The target was an HTH marR-type domain-containing protein from Actinomycetes.

Target sequence: MSKQSAGVLVDQLERLGYVRRVPDPVDGRARLIVIEQRGRRAVEVVAATLGEILSEWKAYLGTRNFALLQQILEQLREITDPYAR

Starting minibinder sequence: EALAYILSRAFARLAKTSPAMFRLVMREMKRRAKRNGTEDDFRFTFSLFAARAEESGDTKAYRVFDRLARAFLTDDDDDDDDDDIDAALAALAA

A model of the two together, with the target as the first chain:
């Protein structure tokens, strides 16, 4: 239920050197999150992992079957999810 | 920075348009993160996406990314991972 504040997470990330907070030039009372180099490397790792998965799945299934899988799953959602519109 | 934005949009779009595929992708990403020792990179990335979503007032995206960051916090107690991923998808459906 009380799954918590992103502000605490950002404080930890800033302490670890992944990000830095800077004043928002539009609203000086607000803060913007700037990604440091360590944070950029982490995002690149995540992006690379996603790309590897999708590339391997497309290679195994073929581009057509990969697209059909997504379409079929979407159709089943319409039957099993009453909130789908 | 552009990469972070593009990646966050890709995850959000996949979760909205193909929740079943999103679940399969997330489980595989966690499996690879454990194998490669990169779980902290995933935790940071999803925590960043949650923080940015909260700052922009996108409560649904915040809940999705917060739940995803938590899924990479727990090593091999991954029955709860499915619950966290399912909760993220349910938040989008609401």
């Amino acid at each position: 239920m009380s799954k918590q504040s992103a502000g605490v997470l950002v404080d930890q990330l800033e302490r670890l050197g992944y990000v830095r907070r800077v004043p928002d030039p539009v609203d000086g009372r607000a803060r913007l999150i700037v990604i440091e180099q360590r944070g950029r490397r982490a995002v690149e790792v995540v992006a690379a992992t996603l790309g590897e998965i999708l590339s391997e799945w497309k290679a195994y299934l073929g581009t057509r079957n990969f697209a059909l899988l997504q379409q079929i799953l979407e159709q089943l959602r319409e039957i099993t999810d009453p909130y789908a519109r | 920075e552009a990469l972070a934005y593009i990646l966050s949009r890709a995850f959000a779009r996949l979760a909205k348009t193909s929740p079943a595929m999103f679940r399969l992708v997330m489980r595989e990403m966690k499996r690879r993160a454990k194998r490669n020792g990169t779980e902290d990179d995933f935790r940071f990335t999803f925590s960043l996406f949650a923080a940015r979503a909260e700052e922009s007032g996108d409560t649904k995206a915040y809940r999705v990314f917060d739940r995803l960051a938590r899924a990479f916090l727990t090593d091999d107690d991954d029955d709860d991972d499915d619950d966290d991923i399912d909760a993220a998808l349910a938040a989008l459906a609401a």

Every structure and every effect on binding described here was computed, not measured.

Let's begin with a variant that changed the binder's Ser18 to Ala, Met29 to Ile and Phe42 to Met. Ser18, in a loop, grazed the target's Gln70; Met29, in helix 2, lay against Thr49, Leu50 and Ile53; Phe42, in helix 3, met Val46 and Thr49. The complex was predicted to be equally stable. Ala18 lost contact, Ile29 kept only Ile53 and Met42 retained its partners, so these smaller hydrophobic residues apparently sufficed.

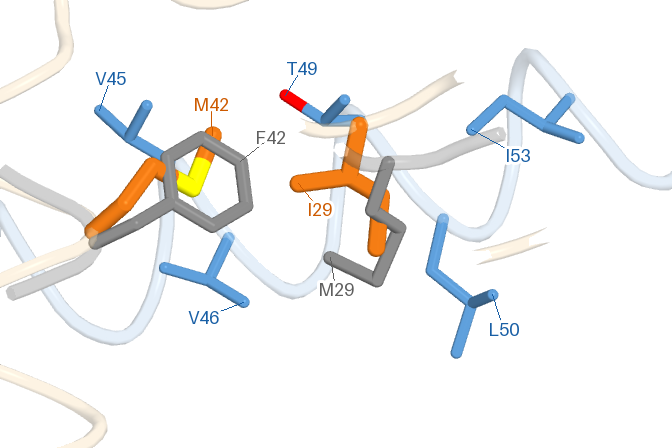
Met29 to Ile and Phe42 to Met near the target's Val46, Thr49, Leu50 and Ile53, with old side chains gray, new ones orange and target residues blue. Here and below, any dashes link polar atoms that lie close in one sampled model; some don't hold up in repeat predictions, and the text doesn't count them.

Next came Met21 to His and Asp66 to Tyr. In helix 2, Met21 touched the target's Trp57, Leu69, Gln70 and Leu73; in helix 4, Asp66 skimmed Gln4 and Leu9. Benchmarked against the starting design, this variant ranked equally for predicted binding. The more polar His21 only brushed Trp57, while Tyr66 reached Ser5 and Leu9, perhaps offsetting that loss.

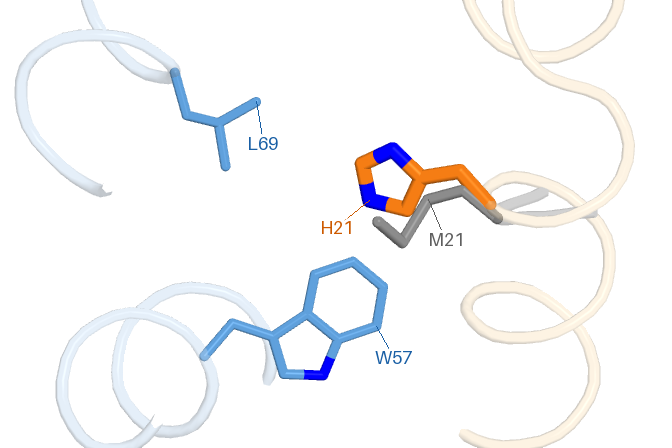
Met21 to His beside the target's Trp57 and Leu69, with the old binder superimposed on the new pose.

Then we had Asp41 to Ala and Tyr62 to Met. Asp41, in helix 3, rested on the target's Ala42 and Val45; Tyr62, in helix 4, hydrogen-bonded to Gln4's backbone. These changes were not expected to alter affinity. Ala41 kept its neighbors and Met62 lost contact, suggesting that neither the charge nor that bond was essential.

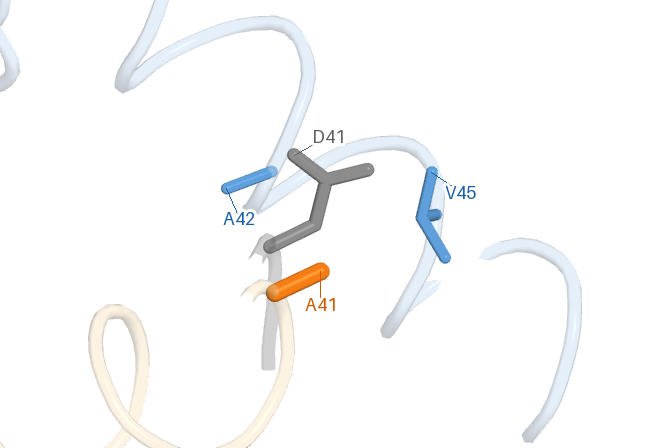
Asp41 to Ala beside the target's Ala42 and Val45.

Another variant changed Met29 to Val, Ala50 to Ile and Arg70 to Asp. Met29 covered the target's Thr49, Leu50 and Ile53, Ala50 had no lasting partner, and Arg70 grazed Gln4. According to the prediction, the binder held the target no better or worse. Val29 kept only Ile53 and Asp70 touched nothing steadily, but Ile50 found Leu9, possibly an even trade.

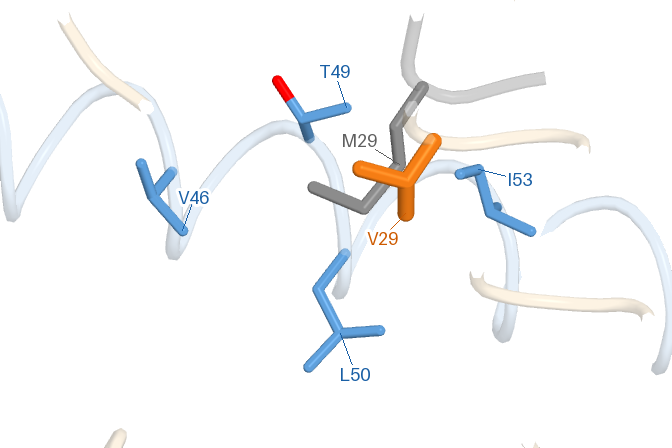
Met29 to Val near the target's Thr49, Leu50 and Ile53.

Now consider Phe44 to Met and Glu54 to Phe, both in helix 3. Phe44 spanned the target's Leu13, Tyr18, Val19, Gly39 and Ala42; Glu54 touched Ala6 and hydrogen-bonded to its backbone. The modelled grip was tighter, making this the best design so far. Met44 kept Leu13 and Tyr18, while Phe54 lay against Lys3 and Ala6. The ring may have buried more surface than glutamate, though neither change was tested alone.

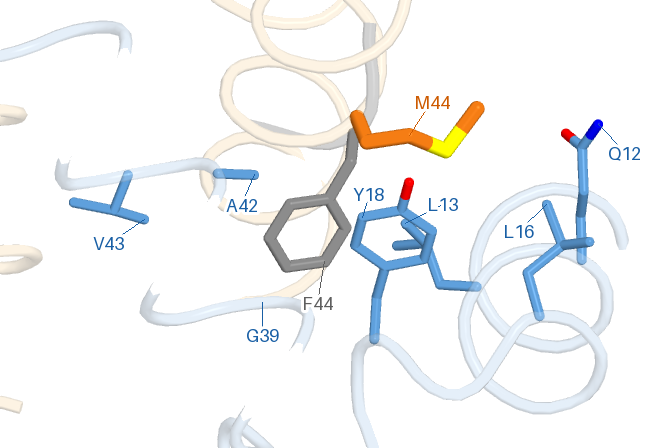
Phe44 to Met near the target's Leu13, Tyr18 and Ala42.

On that design came Leu3 to Phe, Phe11 to Leu and Ser18 to Ala. In helix 1, Leu3 touched the target's Val43, Glu44 and Ala47, and Phe11 touched Val46 and Leu50; Ser18 now hydrogen-bonded to Gln70. The computed verdict for binding was no change. Phe3 kept Val43 and Ala47, while Leu11 and Ala18 made only glancing contact, so this edge seemed forgiving.

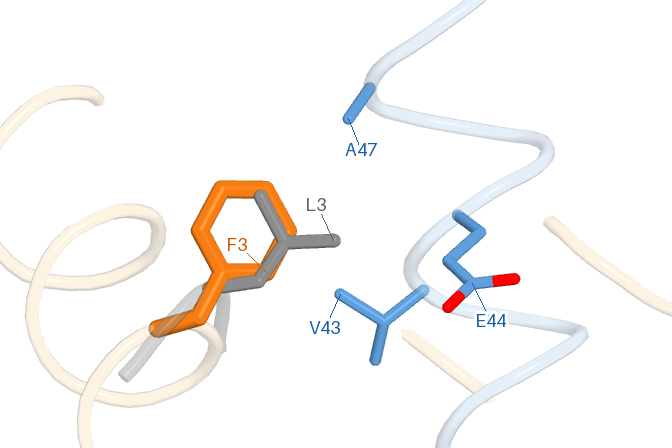
Leu3 to Phe beside the target's Val43, Glu44 and Ala47.

We then saw Met21 to Trp, Val25 to Glu and Asp41 to Phe. Met21 sat among the target's Trp57, Phe66, Leu69 and Gln70, Val25 against Trp57, and Asp41 against Ala42 and Val45. The complex was predicted to be far less stable. The binder could not be placed reliably, leaving no contacts to interpret. Added bulk, or a charge against the target's Trp57, might have been responsible.

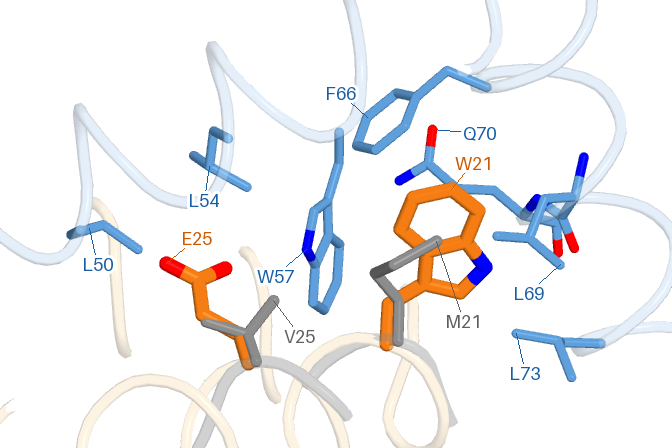
Met21 to Trp and Val25 to Glu near the target's Trp57, Phe66 and Leu69, with the variant superimposed on the earlier design's pose.

Next were Ala20 to Thr, where helix 2 touched the target's Leu73, and Met44 to Ile, beside its Leu13 and Tyr18. Predicted binding ranked level with the best design so far. Thr20 kept Leu73 and added a backbone hydrogen bond to Glu74; Ile44 met Tyr18 and Ala42. The binder's Leu48 picked up Leu13, perhaps preserving the hydrophobic cover.

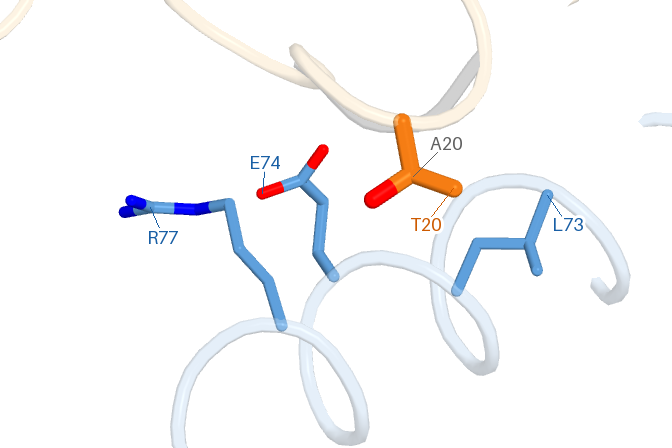
Ala20 to Thr near the target's Leu73, Glu74 and Arg77.

The following variant changed Ala4 to Glu, Leu89 to Ile and Ala93 to Asn. Ala4 touched the target's Val43; in helix 5, Leu89 had no steady partner and Ala93 touched Tyr83. These changes were expected to boost affinity, and all were kept. The longer Glu4 reached Ile35 as well as Val43, while Ile89 and Asn93 stayed clear. Those contacts offered little explanation.

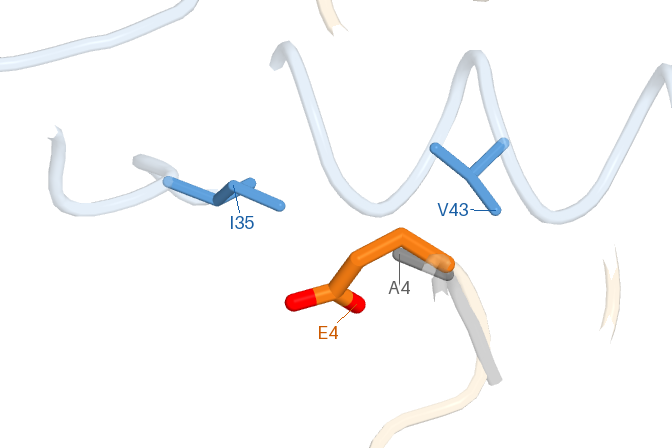
Ala4 to Glu beside the target's Ile35 and Val43.

Then came Arg32 to His and Phe42 to Trp. Arg32, in helix 2, lay along the target's Thr49 and Ile53 and formed salt bridges with Glu52 and Glu56; Phe42 met Val46 and Thr49. The prediction made this binder far worse at holding the target. His32, shorter and mostly neutral, kept the packing but lost the salt bridges. Trp42 kept its partners but may have crowded the binder's Met29 and Asp41, which both lost contact area.

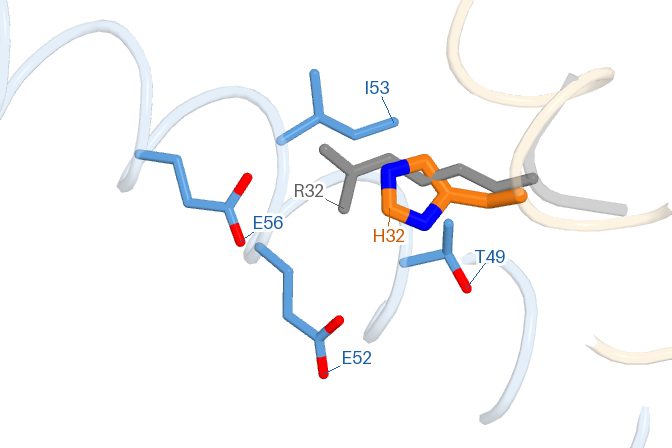
Arg32 to His near the target's Thr49, Glu52, Ile53 and Glu56.

Now take Leu7 to Arg and Ala51 to Met. Leu7, in helix 1, rested on the target's Val46 and Ala47; Ala51, in helix 3, just brushed Leu9, Val10, Leu13 and Ile33. The modelled grip was no tighter or looser. Met51 settled against Val10, Leu13, Val19 and Ile33, but Arg7 and the binder's Leu3 lost their contacts. Filling a hydrophobic pocket may have balanced putting charge against a nonpolar surface.

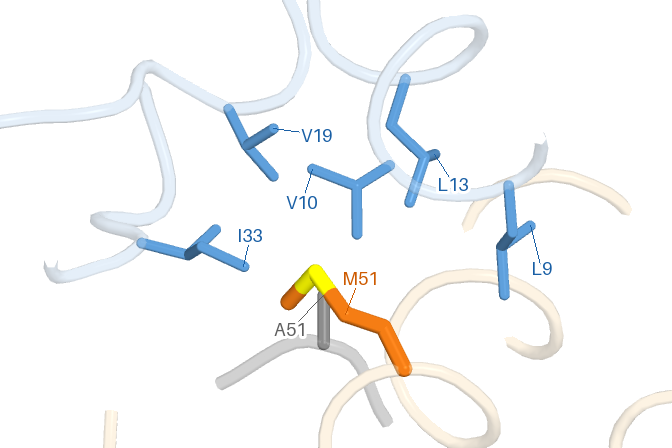
Ala51 to Met among the target's Val10, Leu13, Val19 and Ile33.

Another variant paired Thr17 to Lys with Ala51 to Ile. Thr17, in helix 1, grazed the target's Glu74, and Ala51 only skimmed the pocket around Val10. The computed verdict was improved binding, and both changes were carried forward. Ile51 nestled against Leu9, Val10 and Leu13, while Lys17 still only grazed Glu74. Filling the pocket seemed the likelier reason, although charge attraction could have helped.

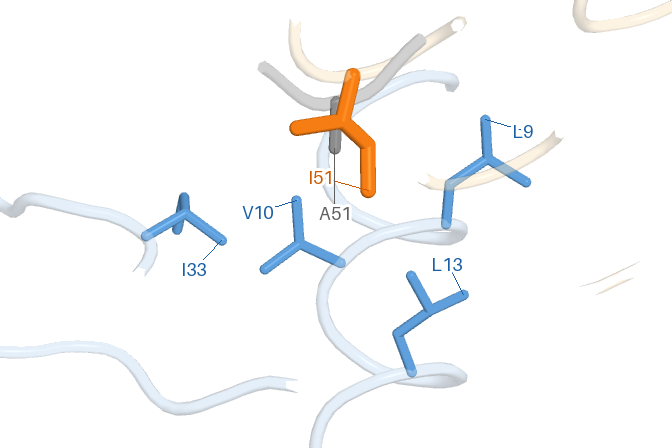
Ala51 to Ile among the target's Leu9, Val10 and Leu13.

From there, Lys17 went to Tyr and Met29 to Trp. Lys17 skimmed the target's Glu74; Met29 covered Thr49, Leu50 and Ile53. The predicted complex was far less stable. Tyr17 lost contact, while Trp29 kept those partners and added Val46. Contacts alone did not explain this, but since Ile and Val had been tolerated, tryptophan may have been too large.

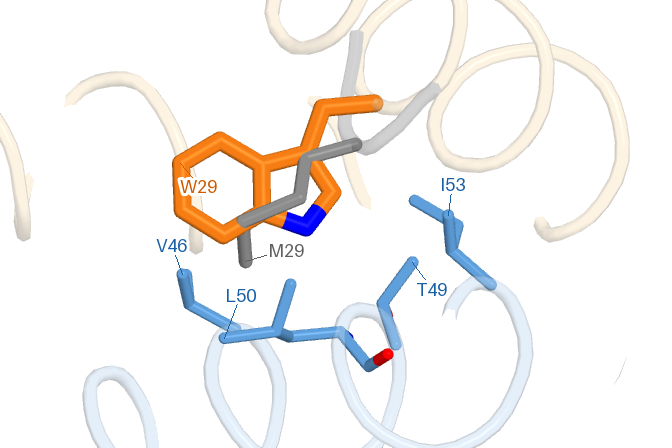
Met29 to Trp against the target's Val46, Thr49, Leu50 and Ile53.

Next came Tyr62 to Gln and Ala90 to Arg. Tyr62 now rested on the target's Met1, and Ala90, in helix 5, had no regular partner. This variant ranked higher for predicted binding and became the best design so far. Gln62 kept Met1 and hydrogen-bonded to its backbone, while Arg90 reached Tyr83. Either could have helped by securing an end of the target's chain.

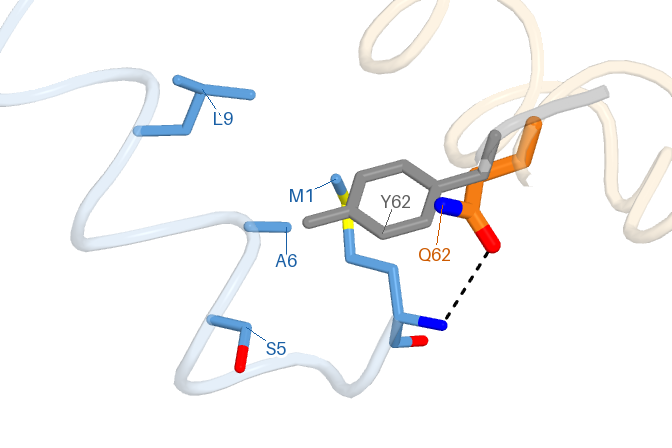
Tyr62 to Gln near the target's Met1, Ser5 and Ala6.

In helix 3, we then had Thr38 to Tyr, Leu48 to Ile and Ile51 to Gly. Thr38 touched the target's Val45, Leu48 touched Ile35, and Ile51 met Leu9, Val10 and Leu13. These changes were expected to reduce affinity. Tyr38 kept Val45 and Ile48 added Leu13 and Val19, but Gly51 scarcely reached the pocket, and the binder's Phe54 and Gln62 lost interactions with the target's first residues. Glycine plausibly left a cavity and loosened the helix.

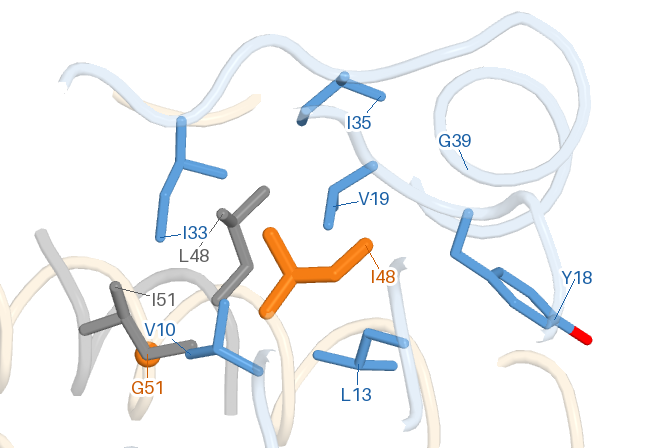
Leu48 to Ile and Ile51 to Gly near the target's Val10, Leu13, Val19 and Ile35.

Another variant changed Val25 to Ile, Asp41 to Ser and Met44 to Phe. Val25 touched the target's Trp57, Asp41 touched Ala42, and Met44 met Leu13, Leu16 and Tyr18. The binder was predicted to hold the target about as well. Ile25 kept Trp57, Ser41 added Val45, and Phe44 regained its original partners. These sites apparently accepted similar chemistry at different sizes.

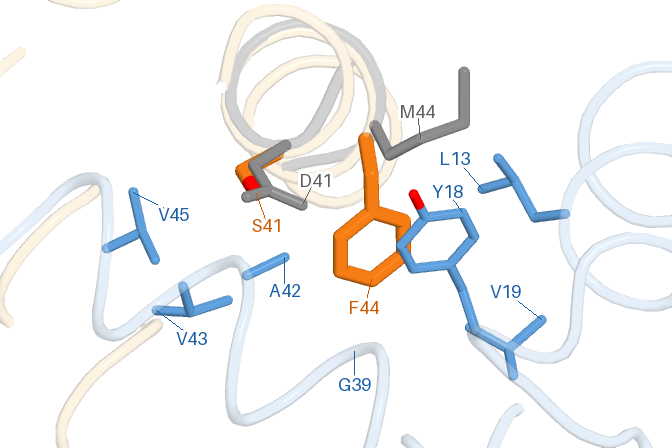
Met44 to Phe and Asp41 to Ser near the target's Leu13, Tyr18, Ala42 and Val45.

Then Ser18 to Leu joined Val25 to Ile. Ser18 brushed the target's Gln70 and Glu74, and Val25 touched Trp57. The modelled grip was unchanged. Ile25 stayed on Trp57, and Leu18 lay against Gln70, Leu73 and Glu74, but the binder's Ala20 lost Leu73 and Glu74. One residue seemingly took over another's job.

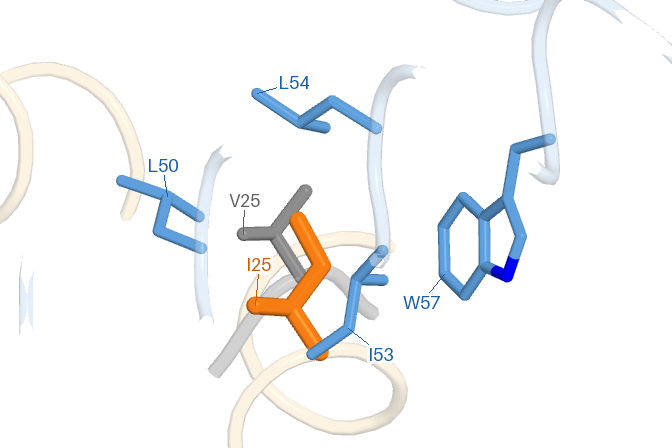
Val25 to Ile near the target's Ile53, Leu54 and Trp57.

Asp41 to Ser and Met44 to Phe also appeared as a pair, replacing residues beside the target's Ala42 and its Leu13, Leu16 and Tyr18, respectively. The computed verdict was no change. Again Ser41 reached Val45 and Phe44 spread more widely. Restoring phenylalanine at no apparent cost hinted that Phe54 lay behind the earlier predicted gain.

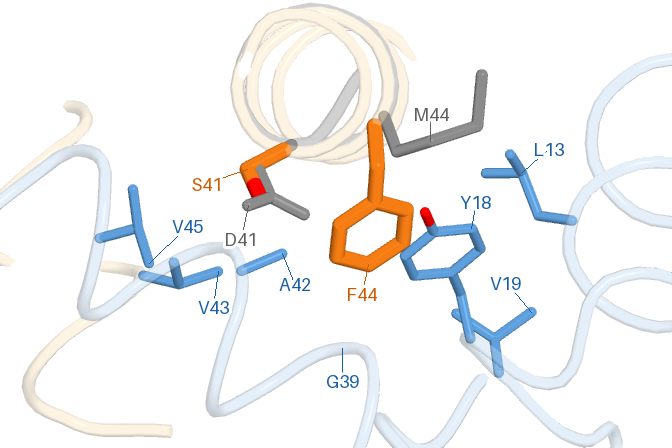
Met44 to Phe and Asp41 to Ser near the target's Tyr18, Val19, Ala42 and Val45.

Next, Ser18 to Leu came with Asp41 to Ser. Ser18 skimmed the target's Gln70 and Glu74, and Asp41 touched Ala42. The complex was predicted to be equally stable. Leu18 again took over Ala20's partners, Ser41 added Val45, and the binder's Met21 lost Trp57. Gains and losses probably cancelled.

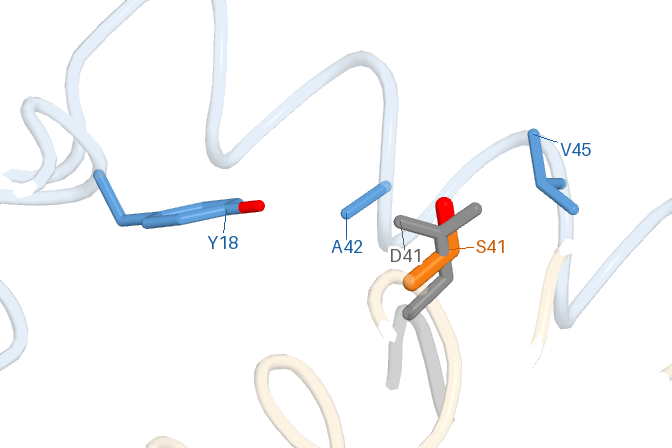
Asp41 to Ser near the target's Tyr18, Ala42 and Val45.

So the best design overall carried Ala4 to Glu, Thr17 to Lys, Phe44 to Met, Ala51 to Ile, Glu54 to Phe, Tyr62 to Gln, Leu89 to Ile, Ala90 to Arg and Ala93 to Asn. Its interface was confidently modelled, and its predicted binding was far better than at the start.

Final sequence: EALEYILSRAFARLAKKSPAMFRLVMREMKRRAKRNGTEDDFRMTFSLFAIRAFESGDTKAQRVFDRLARAFLTDDDDDDDDDDIDAAIRALNA

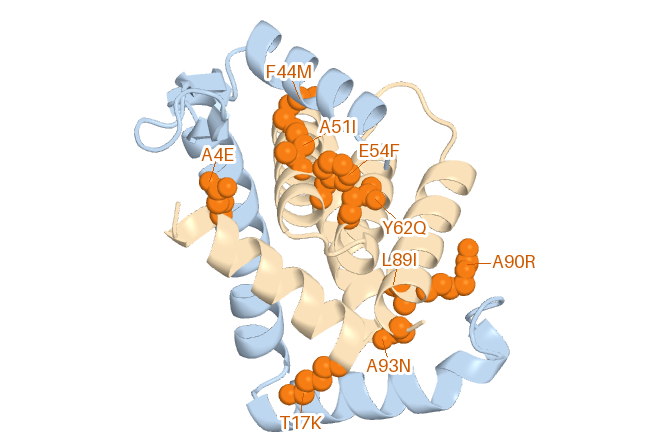
The final complex, with the target pale blue, the binder pale orange and side chains that differ from the start as orange spheres.

What did this target want? The predictions favored a largely hydrophobic interface. The binder's Leu3, Leu7, Phe11, Met29 and Phe42 covered the target's helix from Val43 to Ile53, and Met21, Leu24 and Val25 gathered around its Trp57. Long, positive Arg32 suited the target's Glu52 and Glu56. The better designs put a sizeable aliphatic residue at binder position 51 against the target's Leu9, Val10 and Leu13, an aromatic ring at 54, a hydrogen-bonding residue at 62 for the target's Met1, and a long side chain at 90 for its Tyr83. Binder position 44 accepted Met, Ile or Phe.

The predictions argued against tryptophan at binder positions 21, 29 or 42, glutamate at 25, phenylalanine at 41, histidine at 32 and glycine at 51, although each came with other changes. Overall, they favored filling vacant hydrophobic space and keeping the salt bridge, without enlarging residues that already fitted.